Biochemist: The target is a carrier domain-containing protein from Actinomycetes: MISVRDVVGMLRDCGVLTEDSADDEEFVLDSMTLVWLVHLLQEEHGITIRPDEEEELASCASAGELHRRLTRITSQEVVHDA

The starting antibody Fv, numbered sequentially along each chain, is: VH: EVQLVESGGGLVQPGGSLRLSCAASGFTLSFLVTHWVRQAPGKGLEWVASIITYNGNTYYADSVKGRFTISADTSKNTAYLQMNSLRAEDTAVYYCARIVPRRGGGNAKIYWGQGTLVTVSS VL: DIQMTQSPSSLSASVGDRVTITCRASQSINNWLAWYQQKPGKAPKLLIYSVTNLESGVPSRFSGSRSGTDFTLTISSLQPEDFATYYCQQVGSLPTTFGEGTKVEIK

This is the structural model for those sequences.
């Protein structure tokens, strides 16, 4: 299960949230951040994101929103071979 | 370490075709995105095309749409650029740039090949 | 598309000078900004990725910084091997885009 702390950490690593940003600061996800996040979710957390789910994640504007979407995705699916 | 090697360049007449390849040598990494970037003699770097590994989506510069096709074969860790209906203005050194996620989060590492020259001339 | 405005287009400097080169993105690219050095007849060489991270083997006289959408490459004490053309690249949005380049020449 991915935590909100994991999500905030990923966002800070790619610079979406800076050292001066609050954890709940709003942002716009760029396409390369999303590509990186989808890869990291699969490789480090075992979470496979479908293309339609990717579009939902792309619209998230906060770490909390992103975490809630990921939590819903993982509660509805078992990680499978694609 | 990891090196990208472009191949397939050469001299071709206007209207001709070439297929460029970008292969990784050495230690193989999982690439997120591959770009083809070109540089005409004496000019700056110009993006040509991109492919995203996990979904296969492709993107093209307006100057090459309909003429060039980017593709990838993940089993061979190789990307391709099929160039059709070549024009004199396509003359350039073509580089591939491939992006790998860094272990431990956030940052991505970018690898470049040495380039392959494409000359389109009568 | 995100436009990268790089300045200056060229500059002349002496060995030992501090050199700064700037790129401005037309919209937010977060930390998805790389700097390259290119010498004639050679492929671009990655210097810095993610704004501040030095690529392996790149001397510590190179550094990068960000203020919003403004990005700066600094060479603290120019060396003879640093005379080259430098490019910024945003890699946060597709299509990836480049600055127009800065040629650093001997004064």
């Amino acid at each position: 299960m991915i935590s909100v702390r994991d999500v905030v950490g990923m966002l800070r690593d790619c610079g979406v949230l800076t050292e001066d940003s609050a954890d709940d600061e709003e942002f716009v996800l760029d396409s390369m951040t999303l590509v990186w996040l989808v890869h990291l979710l699969q490789e480090e957390h075992g979470i496979t994101i479908r293309p339609d789910e990717e579009e939902e994640l792309a619209s998230c504007a906060s770490a909390g929103e992103l975490h809630r979407r990921l939590t819903r995705i993982t509660s509805q699916e078992v990680v499978h071979d694609a | 370490e990891v090196q990208l090697v472009e191949s397939g360049g050469g001299l071709v007449q206007p209207g001709g075709s070439l297929r460029l390849s970008c292969a990784a040598s050495g230690f193989t990494l999982s690439f997120l995105v591959t770009h083809w970037v070109r540089q005409a003699p004496g000019k700056g770097l110009e993006w040509v095309a991109s492919i995203i590994t996990y979904n296969g989506n492709t993107y093209y510069a307006d100057s090459v749409k309909g003429r060039f096709t980017i593709s990838a074969d993940t089993s061979k860790n190789t990307a391709y650029l099929q160039m059709n209906s070549l024009r004199a203005e396509d003359t350039a050194v073509y580089y591939c740039a491939r992006i790998v996620p860094r272990r431990g989060g956030g940052n991505a590492k970018i690898y470049w090949g040495q380039g392959t020259l494409v000359t389109v001339s009568s | 598309d995100i436009q990268m405005t790089q300045s200056p287009s060229s500059l002349s400097a002496s060995v030992g000078d501090r050199v700064t080169i700037t790129c401005r993105a037309s919209q937010s690219i977060n930390n998805w900004l790389a700097w390259y050095q290119q010498k004639p007849g050679k492929a671009p060489k990655l210097l810095i990725y993610s704004v501040t991270n030095l690529e392996s083997g790149v001397p510590s006289r190179f550094s990068g910084s960000r203020s919003g959408t403004d990005f700066t490459l600094t060479i603290s004490s120019l060396q003879p091997e640093d005379f080259a053309t430098y490019y910024c690249q945003q890699v946060g949005s597709l299509p990836t885009t480049f600055g127009e380049g800065t040629k650093v020449e001997i004064k």

Structural biologist: All structures and binding outcomes here are predictions, with no experiment behind them.

Biochemist: Does heavy-chain I99K with light-chain N31D, V91L and G92S weaken predicted binding?

Structural biologist: Yes, it is weaker, with no reliable pose. In the starting design, our template, light-chain N31 rests against target G15, while the other mutated residues surround target M32. Charge or bulk may be unwelcome beside that methionine.

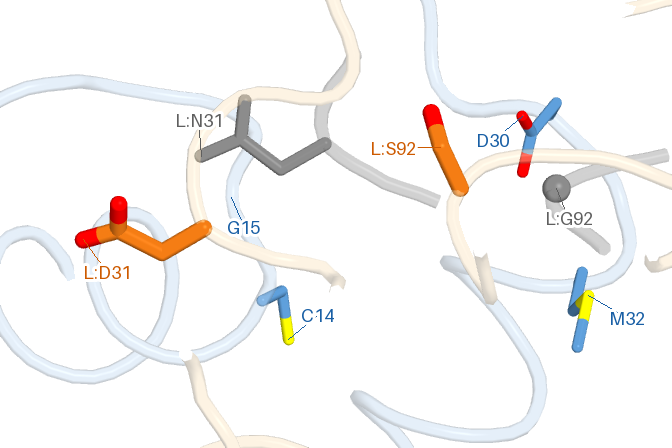
Light-chain G92S and N31D near target G15 and M32, with old side chains gray, new ones orange and target residues blue. These views use one predicted model apiece and draw its polar contacts as dashes; the description keeps to bonds found in a majority of the models.

Biochemist: True or false: with heavy-chain I52V and light-chain L94D, predicted binding falls below the template's.

Structural biologist: False; it improves, and this becomes the template. The smaller valine still meets target V35, while the aspartate loses the leucine's backbone hydrogen bond to target S31. The benefit may be indirect: heavy-chain L32 now reaches target M32, and light-chain W32 hydrogen-bonds to target D30.

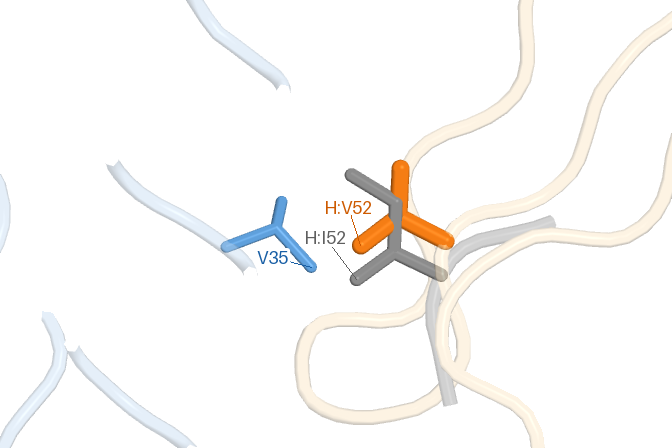
Heavy-chain I52V beside target V35.

Biochemist: With heavy-chain L29S and K109S plus light-chain N30G, would the modelled hold be firmer?

Structural biologist: No, far less firm, and the pose is uncertain. Neither heavy-chain residue has a steady target contact in the template. Light-chain N30 lies against target G15 and V16 and hydrogen-bonds to D30, so losing its amide is a plausible cause.

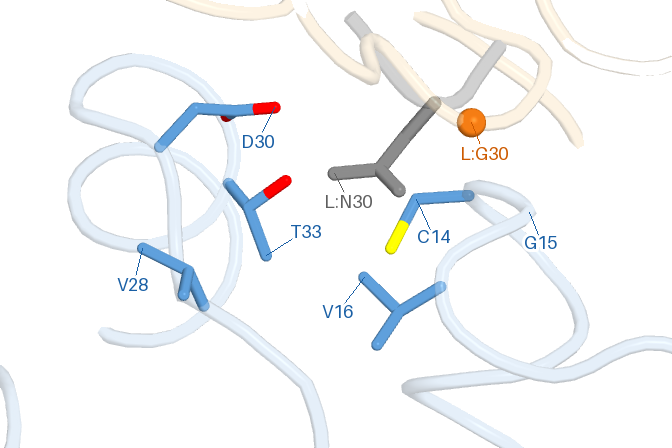
Light-chain N30G overlaid on the template's pose, near target G15, V16 and D30.

Biochemist: Do heavy-chain P101R and N107D with light-chain G92I make a weaker predicted binder?

Structural biologist: Yes, far weaker, without a dependable pose. In the template, heavy-chain P101 touches target H39, heavy-chain N107 grazes target D13, and the light-chain G92 backbone bonds to target S31 and M32. Arginine and isoleucine may crowd their sites, and aspartate may repel target D13.

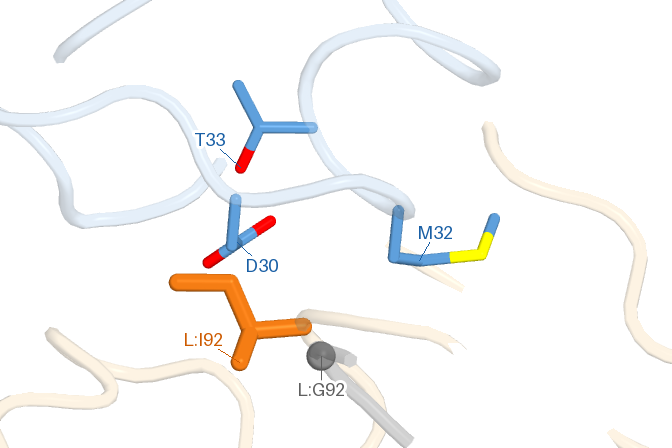
Light-chain G92I overlaid on the template's pose, near target D30, M32 and T33.

Biochemist: True or false: heavy-chain P101D with light-chain I29V and S93L lowers computed binding.

Structural biologist: False; it rises, and all three carry forward. The aspartate adds contact with target W36 and a hydrogen bond to H39. The leucine settles against target S31 and M32, offering more nonpolar surface than serine, while the valine remains peripheral. These gains apparently outweigh lost hydrogen bonds to target D30 and M32.

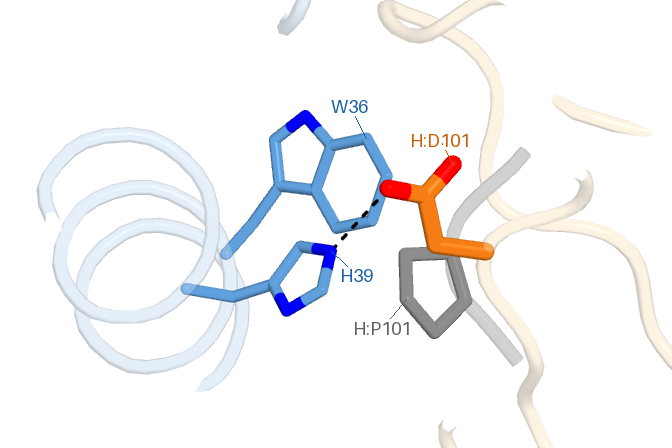
Heavy-chain P101D beside target W36 and H39.

Biochemist: Had the template carried heavy-chain L32Y, G105L and G106T plus light-chain L93R, would it hold more firmly?

Structural biologist: No, far less firmly in the prediction, with no clear placement. Tyrosine may be too large where heavy-chain L32 meets target W36 and H39, and arginine brings charge to the leucine's site on target M32. Replacing the glycines could also restrict CDR-H3.

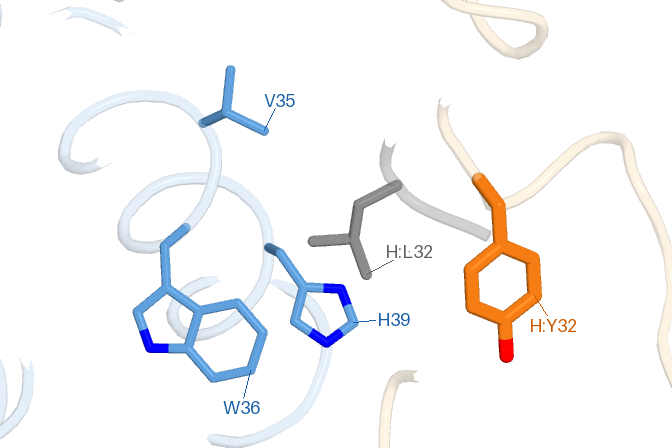
Heavy-chain L32Y overlaid on the template's pose, near target V35, W36 and H39.

Biochemist: Do heavy-chain V52I and D101L with light-chain N31Y and L93T weaken expected binding?

Structural biologist: Yes, greatly, leaving the pose unresolved. Leucine cannot reproduce the aspartate's hydrogen bond to target H39, and tyrosine may disturb light-chain N31's backbone pairing with target C14. Threonine also offers target M32 less surface. These effects cannot be separated here.

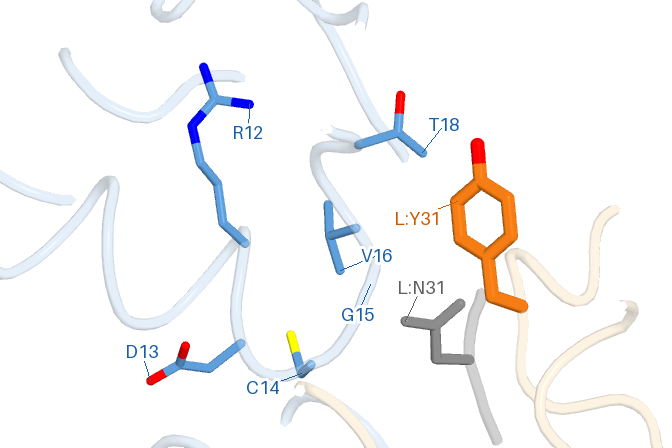
Light-chain N31Y near target D13, C14 and G15.

Biochemist: True or false: with heavy-chain I99V and D101Q, the antibody no longer binds as well.

Structural biologist: True, predicted binding is far poorer and the pose unreliable. Valine shortens a side chain lying on target M32, while glutamine replaces the short, charged partner of target W36 and H39 with a longer, neutral one. Either could matter.

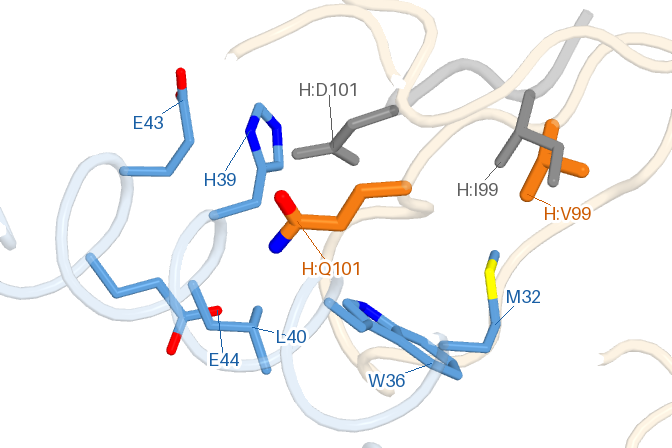
Heavy-chain D101Q and I99V near target M32, W36 and H39.

Biochemist: Would heavy-chain G105N with light-chain L93T give a firmer hold?

Structural biologist: No, the modelled hold loosens. The asparagine, like the glycine, finds no steady partner. Threonine only brushes target D30 and S31, giving up leucine's packing on M32. That loss seems to outweigh a new salt bridge between heavy-chain R103 and target E44.

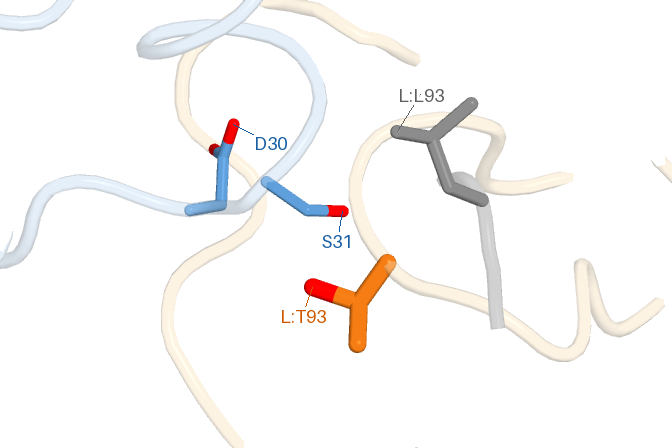
Light-chain L93T near target D30 and S31, with the template overlaid on the new pose.

Biochemist: Does heavy-chain N107T with light-chain L93T weaken predicted binding?

Structural biologist: Yes, it is weaker. Heavy-chain position 107 grazes target W36 either way, and the light-chain leucine's packing disappears again. New hydrogen bonds to target D30 and S31 do not compensate. Both variants point toward that leucine, though neither changes it alone.

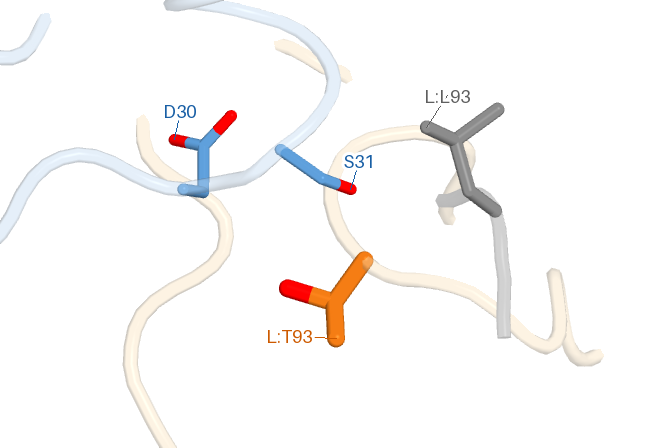
Light-chain L93T beside target D30 and S31, with the template superimposed on the new pose.

Biochemist: True or false: light-chain W32L and V91A reduce computed binding.

Structural biologist: True, it drops, and the pose shifts. The tryptophan spans target C14, M32, T33 and W36 and hydrogen-bonds to T33; leucine keeps only M32. Neighboring contacts with target C14 and G15 also go. Alanine grazes target M32 as valine does, so the missing indole is the likelier cause.

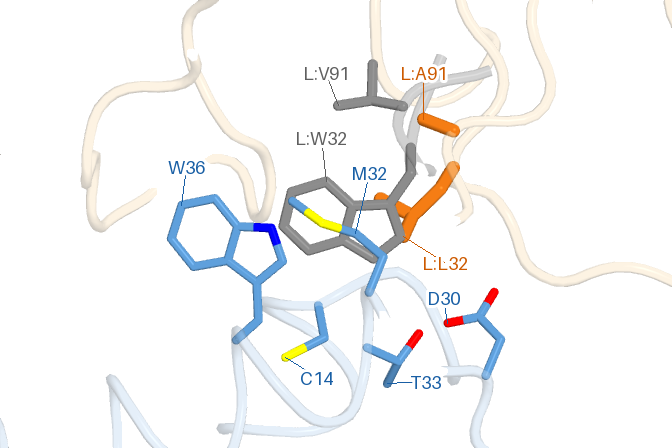
Light-chain W32L and V91A near target C14, M32, T33 and W36.

Biochemist: With heavy-chain L32M and light-chain N30S and L93R, would the antibody hold more firmly?

Structural biologist: No, its expected hold is far weaker, with no trustworthy pose. Serine may fall short of asparagine's partner, target D30, and arginine again puts charge near target M32. Methionine is also more flexible than the leucine against target W36 and H39.

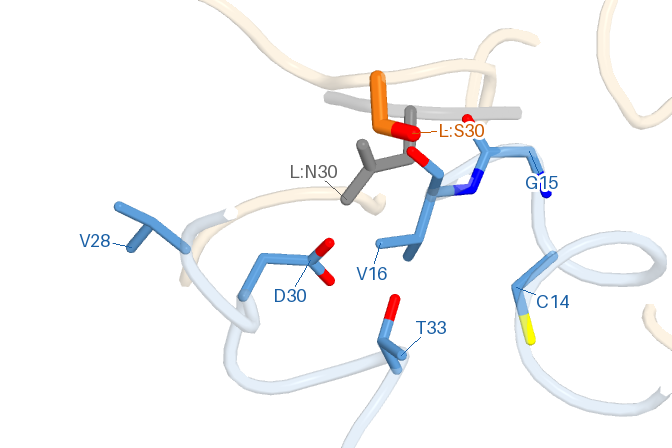
Light-chain N30S overlaid on the template's pose, near target G15, V16 and D30.

Biochemist: Do heavy-chain L29S, D101A and N107I with light-chain V29I make a weaker binder?

Structural biologist: No, a far stronger predicted one, which becomes the template. Where asparagine only grazes target W36, heavy-chain I107 lies against target D13, C14 and W36, with a backbone hydrogen bond to W36. Alanine still touches target H39 without the aspartate's hydrogen bond. Neither chain's residue 29 makes steady contact, but heavy-chain S30 and R102 gain hydrogen bonds to target E43 and W36, respectively. Covering that tryptophan plausibly helps, although no mutation is isolated.

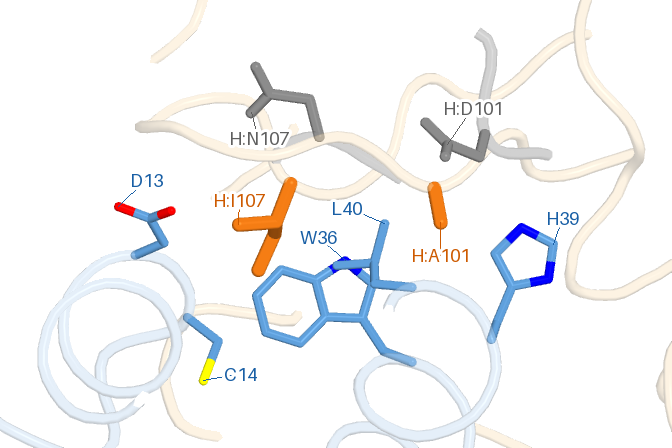
Heavy-chain D101A and N107I near target D13, C14, W36 and H39.

Biochemist: True or false: heavy-chain I99T and I107F with light-chain N30G lower modelled binding.

Structural biologist: True, sharply, and no convincing pose remains. Phenylalanine may not fit isoleucine's place by target C14 and W36, threonine adds polarity near target M32, and glycine again removes the amide that bonds to target D30.

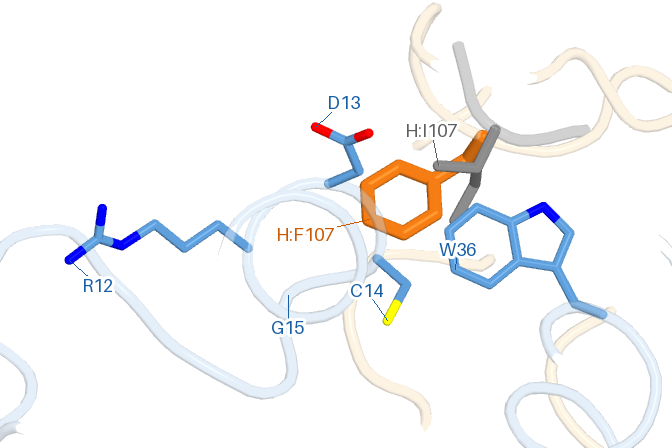
Heavy-chain I107F overlaid on the template's pose, near target D13, C14 and W36.

Biochemist: Would heavy-chain A101L, G104Q and I107N tighten the predicted hold?

Structural biologist: No, it loosens. Leucine trades target H39 for W36, L40 and E43, and asparagine retains target C14 and W36. However, target D13 loses its packing with heavy-chain I107, its backbone hydrogen bond from heavy-chain G104 and its salt bridge with heavy-chain R103. Releasing that aspartate probably explains the decline.

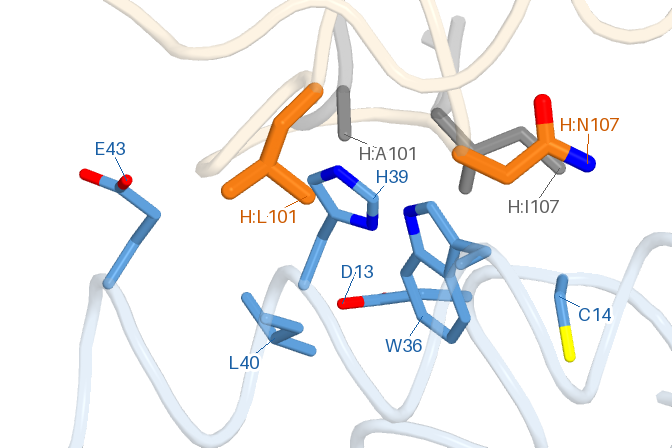
Heavy-chain I107N and A101L near target D13, W36, H39 and L40.

Biochemist: Do heavy-chain F31E, V33G and R102P with light-chain N31K weaken computed binding?

Structural biologist: Yes, severely, and placement is uncertain. Glutamate replaces a ring grazing target H39, and glycine removes a side chain touching target M32. Proline could distort the backbone that bonds to target W36, while lysine may upset asparagine's bonds to the backbone of target D13 and C14.

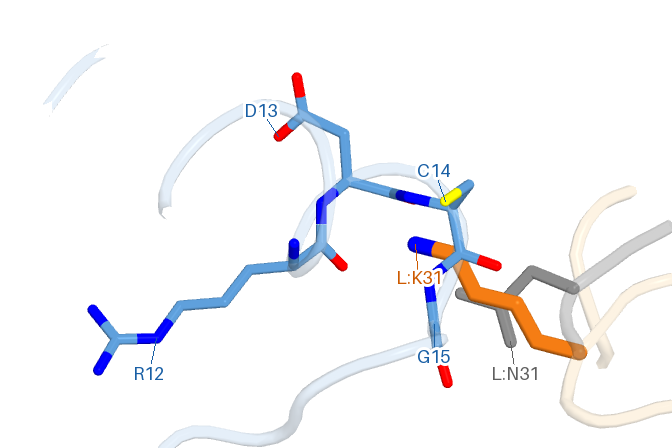
Light-chain N31K overlaid on the template's pose, near target R12, D13 and C14.

Biochemist: True or false: heavy-chain V52A, G104F and G105I with light-chain L93N bind less well than the template.

Structural biologist: True, far less well in the prediction, without a settled pose. Alanine and asparagine offer less nonpolar surface to target V35, and bulky replacements for the glycines may prevent CDR-H3 from turning beside target D13.

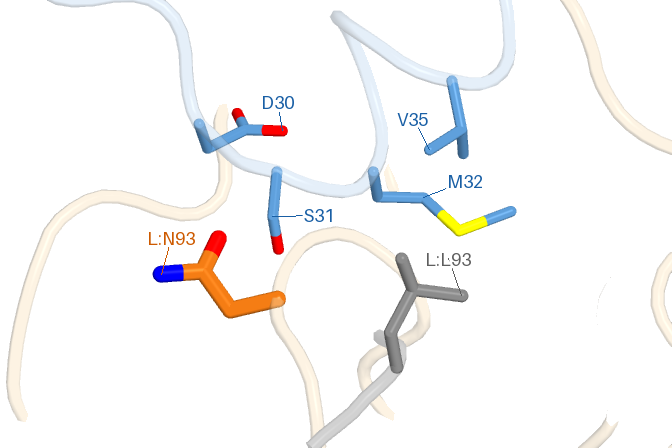
Light-chain L93N overlaid on the template's pose, near target S31, M32 and V35.

Biochemist: Which design comes out best?

Structural biologist: The one with heavy-chain L29S, I52V, P101A and N107I and light-chain S93L and L94D, predicted to bind far better than the start: VH: EVQLVESGGGLVQPGGSLRLSCAASGFTSSFLVTHWVRQAPGKGLEWVASIVTYNGNTYYADSVKGRFTISADTSKNTAYLQMNSLRAEDTAVYYCARIVARRGGGIAKIYWGQGTLVTVSS VL: DIQMTQSPSSLSASVGDRVTITCRASQSINNWLAWYQQKPGKAPKLLIYSVTNLESGVPSRFSGSRSGTDFTLTISSLQPEDFATYYCQQVGLDPTTFGEGTKVEIK

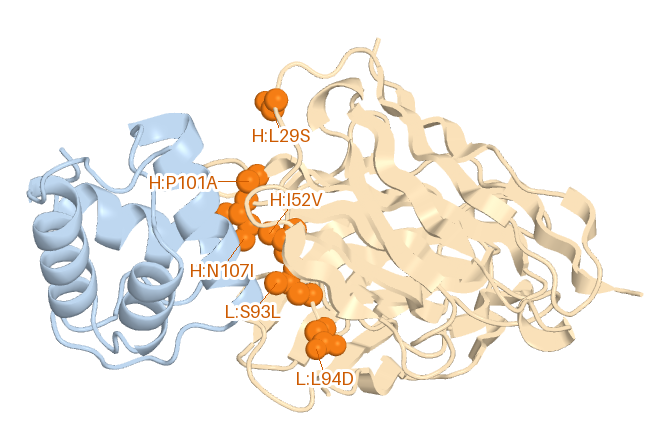
The final complex, with the target pale blue, the antibody pale orange and side chains that differ from the start as orange spheres.

Biochemist: What does this target want from a binder?

Structural biologist: The predictions favor nonpolar cover for the target helix bearing M32, V35, W36 and H39. Heavy-chain L32, V33, V52, Y54 and I107 supply it, alongside light-chain L93 and the broad ring of light-chain W32. A small side chain suffices at heavy-chain position 101.

Around that patch, they favor polar partners: light-chain N30 for target D30, light-chain N31 for the target backbone at D13 and C14, and heavy-chain R103 and the G104 backbone for target D13.

They disfavor polar replacements for light-chain L93, shrinking light-chain N30 or W32, and bulk at light-chain G92 or the CDR-H3 glycines. Since the mutations come in groups, each preference remains an inference.